# A minibinder against a DUF995 domain-containing protein

The surface covered by this binder lay on a DUF995 domain-containing protein, where a short helix, a strand and nearby loops presented aromatic side chains flanked by arginines.

Target sequence: MKHSIRDGGRAMSARYRQAAALLALGATLAGPAVAASMPEGELPGGTRVMTPAEIYTLYRDKDWRWSDGAGRMESRDRRFTARVDGENGRAWAEGRWRITWSGRMCLDASWHLDQGVFPNKTCFSHRIGDGTIYQKREPDGVWYVFRHAGGRKSDEARKLVSIEKPTAKTDDPTLASPVTQSPTQ

Starting minibinder, 94 residues: NDELKDSTSPLDLYMVDQLYGIMYSMSKPASVKDLEKQLEKSIEKVKEYAKKHGYSEEKLEKAIKYMKKQFPTLVEIYQEGDLEFDEIGYEKYA

In silico complex, binder last:
């Protein structure tokens, strides 16, 4: 195998892009490998785009636990931080989480790897119908049930765990608050 | 057909659209009272829509309750400047 610094410019760009693509591990973290959620990304009729207020309530002050790490969405300054340690190596991120008018929540951050710092913006679309929240990772994910109406133990939404203040009892953050995850009452 | 009983209704879609309209109707940071006035106008529009299309009082009450529940959060997001337009949202409401 021959390495040249000048050919390495293109090779370094490819490795840089591959490292950033591997660090877009949000795709592998964006829901269960349960492919039985929604065939071919179809949604039941009667869903609507989630409102910004619903998305804010869902994600504010939560740790989102992923298979190889976690991300934190703080209400203060819309701060986003994350750490992952998986088969593709260690990384951590800092940036902002954002909400759009079109029902998306976006993790807009700089990802720090051994190889360097890579900007990445990963967005998740949200729709809701009859109390069930559906999510899709953009651009190439499929729609799946993020949270069943009333909530279920297997829901990906159960991995959104509230961040407690120091004066509150230290809690196991494996459970998300039902109030913050139910858009209807 | 029982499956239709749990579907999101046109009333719910109209209510959501009115909530979006509150945020688009503000040309600059607004006082809480200005936003409350906009909420009251939006509630009246939802009431008119429900009466025109024959919705039950129960469904209307649920829709209004939901609008009032979301409003404080929408005010917080709006006044802090944390809500971004994307191209879809901009085209829809610009």
């Amino acid at each position: 195998m021959k390495h040249s610094i000048r050919d390495g410019g293109r090779a370094m760009s490819a490795r840089y892009r591959q490292a950033a693509a591997l660090l877009a591990l949000g795709a592998t973290l964006a829901g269960p490998a349960v492919a039985a959620s929604m065939p071919e990304g179809e949604l039941p009729g009667g869903t609507r785009v989630m409102t910004p207020a619903e998305i804010y309530t869902l994600y504010r002050d939560k740790d989102w636990r992923w298979s190889d790490g976690a991300g934190r969405m703080e209400s203060r300054d819309r701060r986003f931080t994350a750490r992952v340690d998986g088969e593709n190596g260690r990384a951590w991120a800092e940036g902002r989480w954002r909400i759009t008018w079109s029902g998306r929540m976006c993790l807009d951050a700089s990802w720090h790897l051994d190889q360097g710092v890579f900007p990445n913006k990963t967005c998740f679309s949200h729709r809701i119908g009859d109390g069930t929240i559906y999510q899709k990772r953009e651009p190439d994910g499929v729609w799946y049930v993020f949270r069943h109406a009333g909530g279920r133990k297997s829901d990906e939404a159960r991995k959104l765990v509230s961040i407690e203040k120091p004066t509150a009892k230290t809690d196991d953050p494996t459970l998300a608050s039902p109030v913050t995850q139910s858009p209807t009452q | 057909n029982d499956e239709l009983k749990d579907s999101t209704s046109p009333l719910d879609l109209y209510m959501v659209d009115q909530l979006y309209g509150i945020m688009y109707s503000m040309s600059k940071p607004a006082s809480v009272k200005d936003l409350e006035k906009q909420l009251e106008k939006s509630i009246e529009k939802v009431k008119e829509y429900a009466k025109k299309h024959g919705y039950s009082e129960e469904k209307l009450e649920k829709a209004i309750k939901y609008m009032k529940k979301q409003f404080p959060t929408l005010v917080e997001i709006y006044q802090e400047g944390d809500l971004e337009f994307d191209e879809i949202g901009y085209e829809k409401y610009a």

At the start, binder helix 1 ran past target R48, P52 and W101, helix 3 lay against target A53, E54 and Y56, and the C-terminal loop paired with the backbone of target I99 and W101. All structures and binding outcomes here were computed predictions, with no experiments behind them. Each trial made one or more replacements in the best design so far.

## Helix 3 and its neighboring contacts

In trial 1, per the model, I77Y probably lowered affinity for the target. Binder I77, on helix 3, had rested against target Y56. A tyrosine may have been too bulky there, but the variant could not be placed reliably, so its contacts were unknown. The starting design was kept.

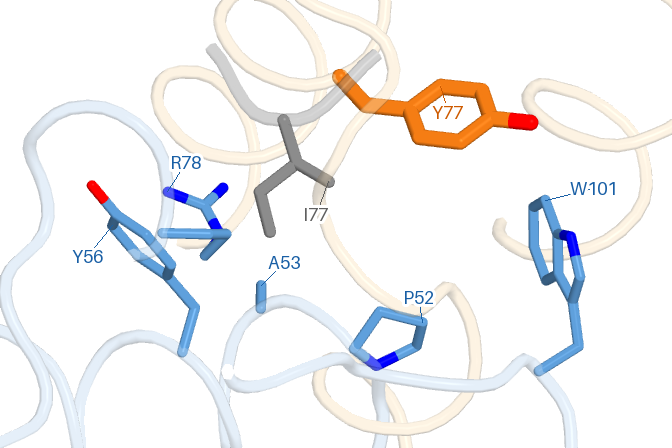
I77Y overlaid on the earlier pose near target P52, A53 and Y56, with the old side chain gray, the new one orange and target residues blue. In every panel, a dashed line is a polar contact in that particular model; the description keeps to bonds found in a majority of the models.

When Y66I/Q70G was introduced in trial 2, predicted binding declined. On helix 3, binder Y66 had hydrogen-bonded to target E54, while Q70 only grazed target T51, A53 and E54. Isoleucine cannot make that bond, and glycine tends to loosen helices. Either could have mattered, but no dependable complex emerged, and the pair was dropped.

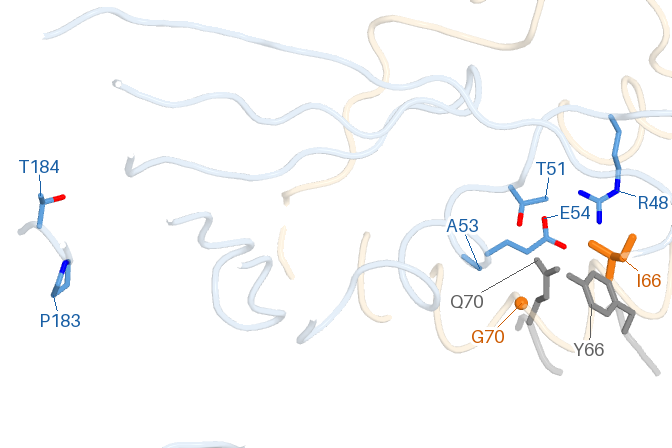
Y66I/Q70G near target T51, A53 and E54.

When T8H/Y66S/D86L was modeled in trial 3, the complex was destabilized. Binder T8, in the N-terminal loop, had hydrogen-bonded to the backbone of target G46, Y66 to target E54, and D86, in the C-terminal loop, to target T100 and S102. Serine has less reach than tyrosine, and leucine has no polar group, so lost hydrogen bonds were a plausible cause. The variant's placement was uncertain, and it was discarded.

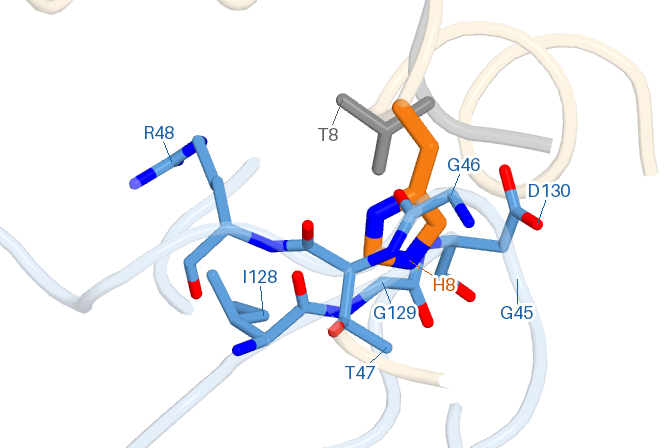
T8H overlaid on the earlier pose near target G46, R48 and I128.

For T8L/Y20Q, in trial 4, the predicted verdict was strongly unfavorable. Binder Y20, on helix 1, had lain against target T51, P52 and W101 and hydrogen-bonded to the M50 backbone. Glutamine removed that broad ring, while leucine removed the hydroxyl of binder T8. The model gave no trustworthy arrangement, and the two effects could not be separated. Neither replacement was kept.

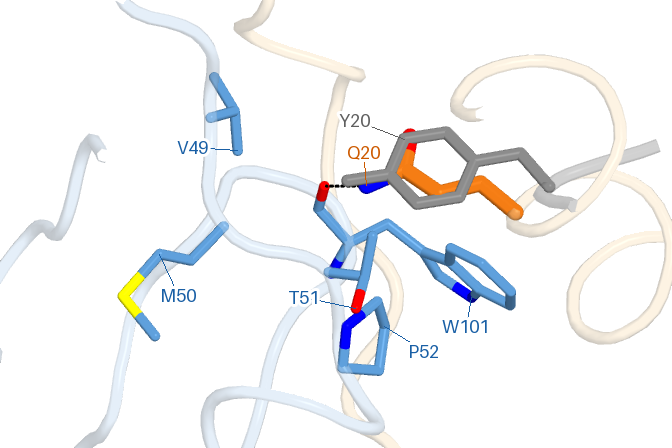
Y20Q near target M50, T51, P52 and W101.

## Hydrophobic packing across the interface

Trial 5 made L83M, and the computed effect on binding was about neutral. From the C-terminal loop, binder L83 had contacted target P52, I99, T100 and W101. Methionine kept all but T100, although the binder shifted and its T8 lost the backbone-to-backbone bond with target G46. A flexible hydrophobic side chain seemed an adequate substitute, but leucine stayed.

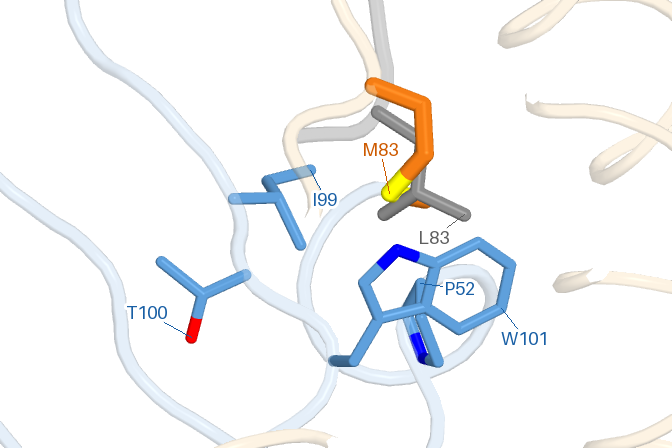
L83M among target P52, I99, T100 and W101.

According to the model, Y66M/I77S, in trial 6, probably lowered affinity sharply. Methionine lacked the hydroxyl that binder Y66 had offered target E54, and serine lacked the nonpolar bulk that I77 had set against target Y56. Weakening both places may have unseated helix 3, though there was no reliable structure to confirm it. The pair was rejected.

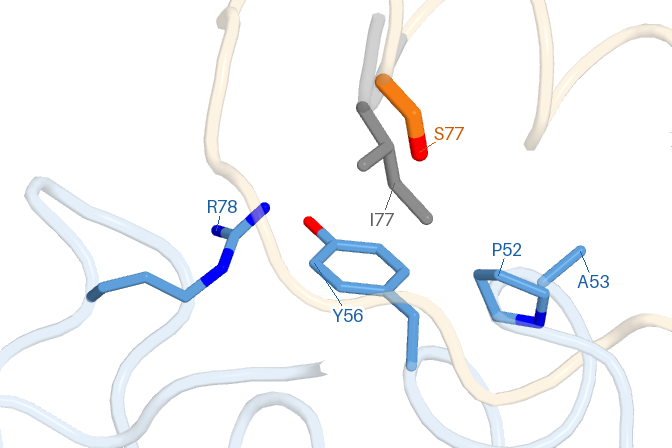
I77S overlaid on the earlier pose near target P52, A53 and Y56.

With L13S/Y66R/L83F introduced in trial 7, predicted binding fell steeply. Binder L13, on helix 1, had leaned on target R48, whose long aliphatic stem can support a hydrophobic partner. The trial also altered the binder's tyrosine at target E54 and its leucine beside target W101. The variant could not be positioned with confidence, no single replacement could be blamed, and the starting design remained.

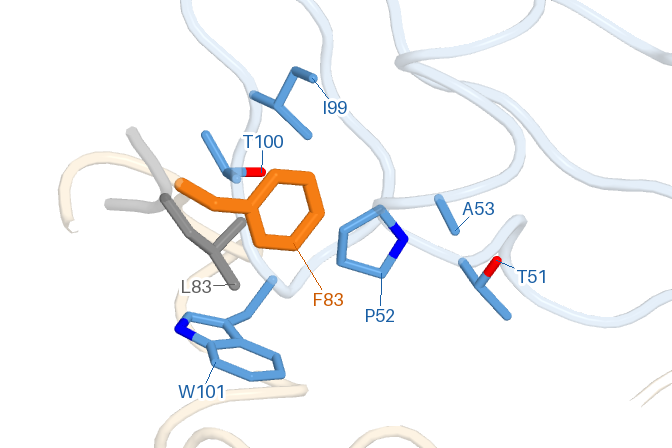
L83F overlaid on the earlier pose near target P52, I99 and W101.

When V16L was modeled in trial 8, the stability of the complex was essentially unaffected. Binder V16, on helix 1, had touched target R48 and T51, whereas leucine touched only R48. As the binder shifted, its E84 gained contact with target T100, its Y20 left target P52, and its T8 lost backbone pairing with target G46. These changes may have roughly cancelled, and valine was retained.

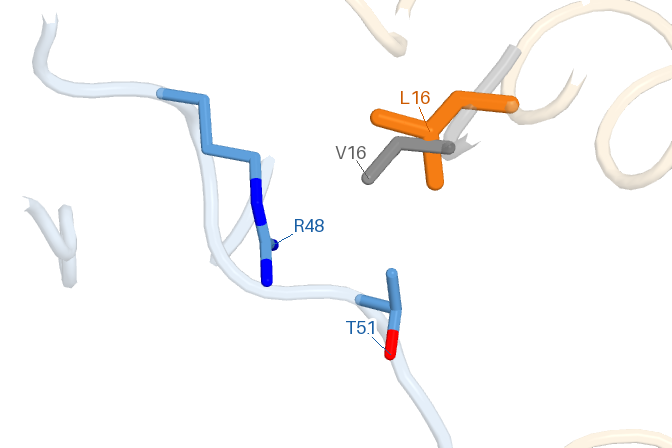
V16L beside target R48 and T51.

For L83F alone, in trial 9, the predicted verdict was neutral. Phenylalanine kept target P52, T100 and W101 but lost I99, and binder T8 again lost backbone pairing with target G46. Since the ring was tolerated, the steep fall in trial 7 probably came from L13S, Y66R or the combination. L83F was not carried forward.

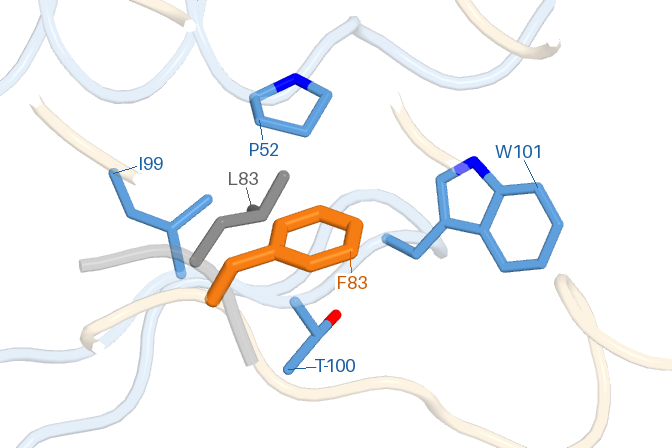
L83F among target P52, I99, T100 and W101.

## The terminal loops and the target's W101

Trial 10 made T8N/Y24W/E87N, and the computed effect on binding was strongly favorable. Binder N8 gave up threonine's packing and backbone pairing, but hydrogen-bonded to the backbones of both target G46 and I128. On helix 1, W24 lay against target W101 as tyrosine had, and loop position 87 had no lasting contact before or after.

The binder also shifted, bringing its E84 against target T100 and its Y90 against target W101, while its Y20 left target P52. An amide bridging separate target segments offered an attractive explanation, but no replacement was isolated. All three entered the best design so far.

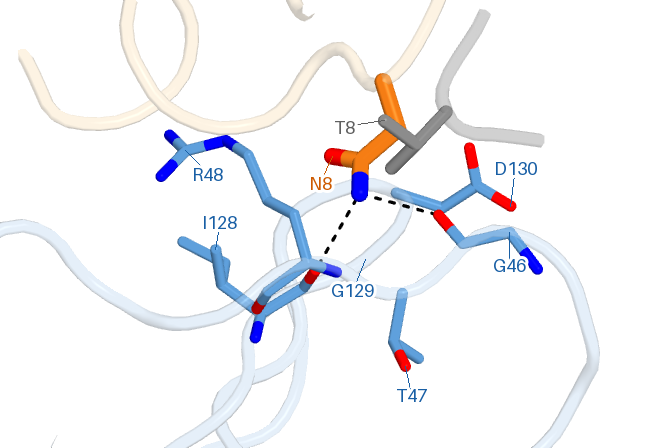
T8N near target G46, R48 and I128.

Per the model, D6T/Y20A/E80H probably reduced affinity in trial 11. Binder Y20 had by now been lying against target W101 and bonding to its backbone, and alanine hardly reached it. On helix 3, H80 lost the salt bridge from E80 to target R78. In the N-terminal loop, T6 traded backbone pairing with target G131 for a hydrogen bond to target R48. Binder N8 gained contacts with target G129 and D130, but binder E84 lost target R98. The losses apparently outweighed the gains, and the variant was dropped.

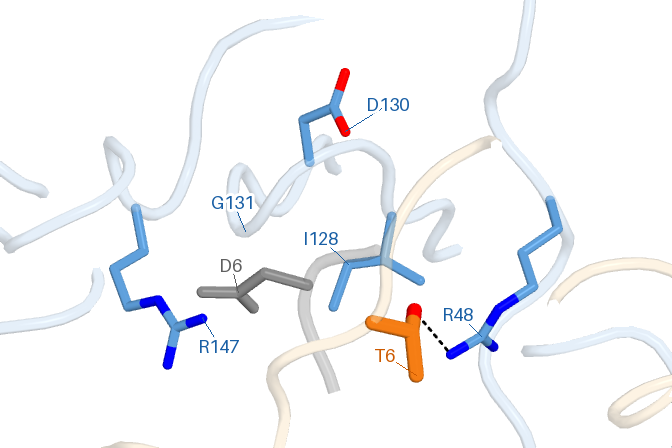
D6T near target R48, D130 and G131.

When K5R/Y20V was introduced in trial 12, predicted binding declined greatly. Binder loop position 5 only brushed the target with either side chain. V20 still touched target W101 but could not bond to its backbone, and binder Y90 lost its contact with that tryptophan. Losing Y20 seemed the likelier cause, although the contacts did not explain why this fall exceeded that of trial 11. Neither replacement was kept.

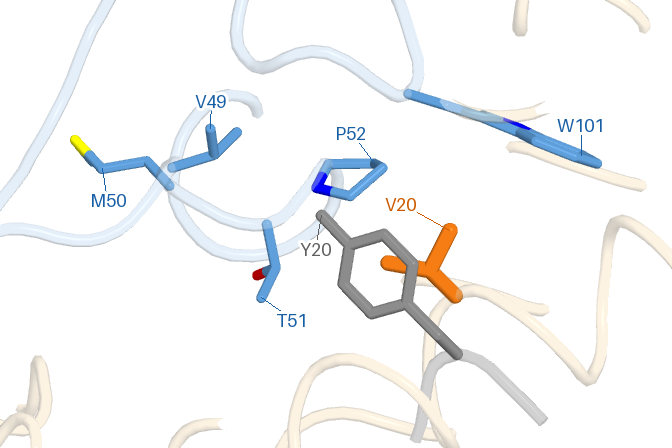
Y20V near target T51, P52 and W101.

When E84A was modeled in trial 13, the complex was destabilized. Alanine preserved the binder loop's backbone bonds to target I99 and W101, but lost the salt bridges to target R98 and K121 and the packing against R98 and T100. A new bond from binder Y90 to the target W101 backbone did not compensate. This single replacement suggested that the acidic side chain mattered beyond the backbone pairing, and E84 stayed.

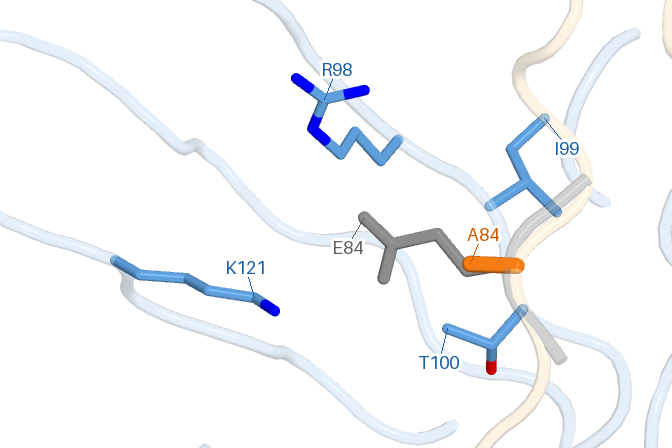
E84A near target R98, T100 and K121.

## The rim of the interface and beyond

For W24Y/E76Y, in trial 14, the predicted verdict was favorable. Binder position 24 returned to tyrosine and still touched target W101. On helix 3, Y76 exchanged glutamate's hydrogen bond to target Y56 for packing against target D172 and P173. Binder P72 also reached target P173, and binder Y93 reached target W101. Aromatic rings sit well against proline, so a wider interface may have helped, though the replacements were not separated. Both were carried forward.

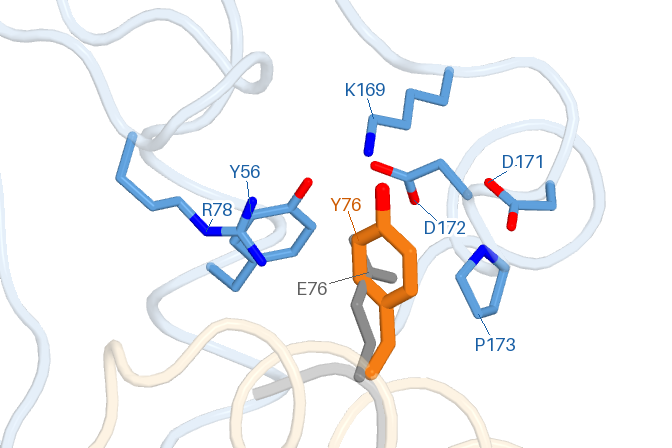
E76Y near target Y56, D172 and P173, with the old binder overlaid on the new pose.

Trial 15 made P29G, and the computed effect on binding was favorable. Neither residue at this binder loop position made lasting contact with the target, and binder Y93 lost its contact with target W101. The contacts therefore did not explain the gain, although glycine might have relaxed the loop. G29 joined the best design so far.

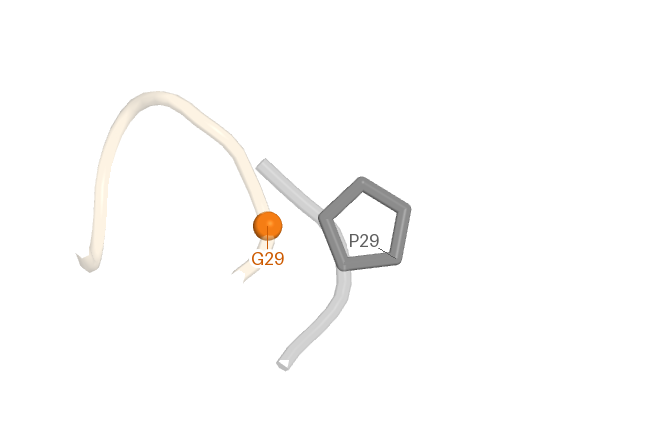
P29G, with no target residue close enough to be drawn.

According to the model, S7Y probably left affinity about unchanged in trial 16. Binder loop residue 7 hydrogen-bonded to target R48 through its backbone both before and after. That bond required no particular side chain, which may explain why a much larger one made little difference. Serine was retained.

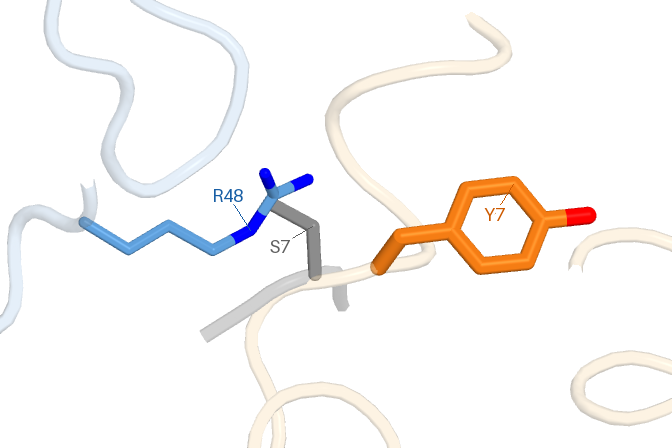
S7Y beside target R48.

## Where helix 3 meets the C-terminal loop

When L74F/G81Q/I88Y was introduced in trial 17, predicted binding declined. On helix 3, F74 kept target P52 and A53 and added T51. In the loop, Q81 only skimmed target R96 and R98, as glycine had, and Y88 touched target S102 where isoleucine had touched R104. Binder L83 gained target T100, but binder Y24 lost target W101. The added bulk may have disturbed the fit, and the variant was set aside.

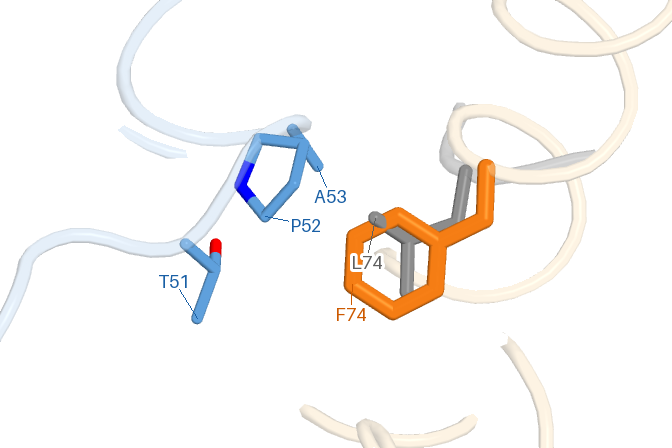
L74F near target T51, P52 and A53.

When M23W/T73K/D82W was modeled in trial 18, the complex was greatly destabilized. On helix 1, W23 kept methionine's contacts with target P52 and W101. On helix 3, K73 traded packing against target A53, Y56 and T174 for a hydrogen bond to T57. In the loop, W82 kept backbone pairing with target I99 and spread over target Y56, S75, R78 and W97, but forfeited aspartate's salt bridges to R78 and R96.

Binder Y20 also moved its hydrogen bond from target W101 to V49, while binder Y24 and Q70 lost packing contacts. Lost charge pairing and crowding were both plausible causes, and none of the replacements was kept.

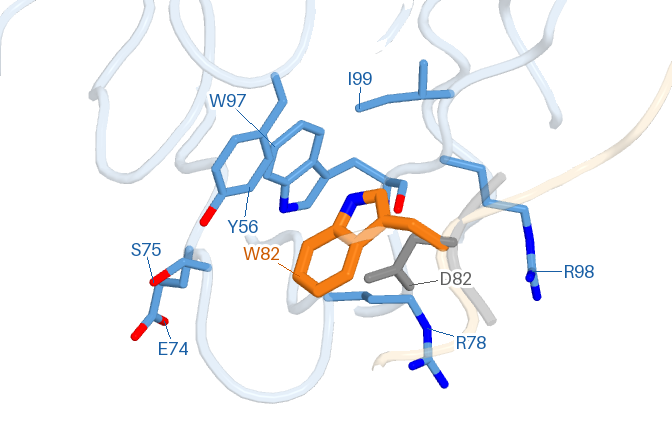
D82W near target Y56, S75, R78, W97 and I99.

## The interface as a whole

The best design overall came from trial 15. It differed from the start by T8N/P29G/E76Y/E87N and was predicted to bind far better, with a confidently modeled interface.

Final sequence: NDELKDSNSPLDLYMVDQLYGIMYSMSKGASVKDLEKQLEKSIEKVKEYAKKHGYSEEKLEKAIKYMKKQFPTLVYIYQEGDLEFDNIGYEKYA

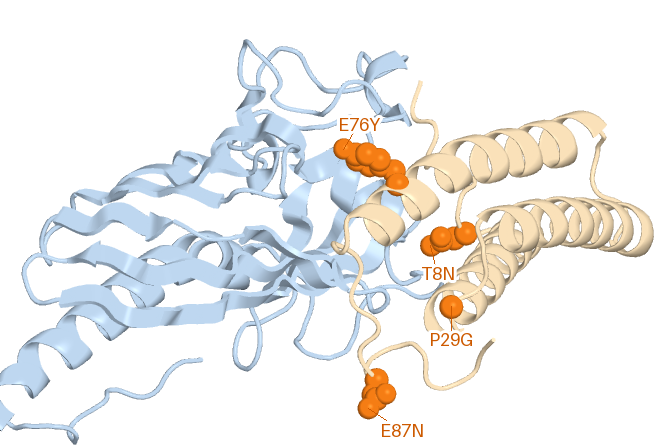
The final complex, with the target pale blue, the binder pale orange and side chains that differ from the start as orange spheres.

The predictions favored a binder that surrounded target W101 with aromatic and hydrophobic side chains, here Y20, M23, Y24, L83, F85 and Y90. Position 83 also accepted methionine or phenylalanine. On helix 3, they favored T73, L74 and I77 against the target helix, with Y66 hydrogen-bonding to target E54. In the C-terminal loop, they favored backbone pairing supported by acids: D82 facing target R78 and R96, D86 facing target T100 and S102, and, on the clearest evidence, E84 facing target R98 and K121. An amide at binder position 8 and a ring at 76 accompanied gains without being tested alone, while glycine at 29 helped from outside the interface.

The predictions argued against tyrosine at binder position 77 and alanine at 84. Every variant that replaced binder Y20 or Y66 also fared worse, as did those adding bulk at 73, 74, 82 or 88, although each carried several replacements. Overall, the predictions favored compact side chains against the target helix, with the binder's tyrosine hydrogen bonds and salt bridges preserved around them.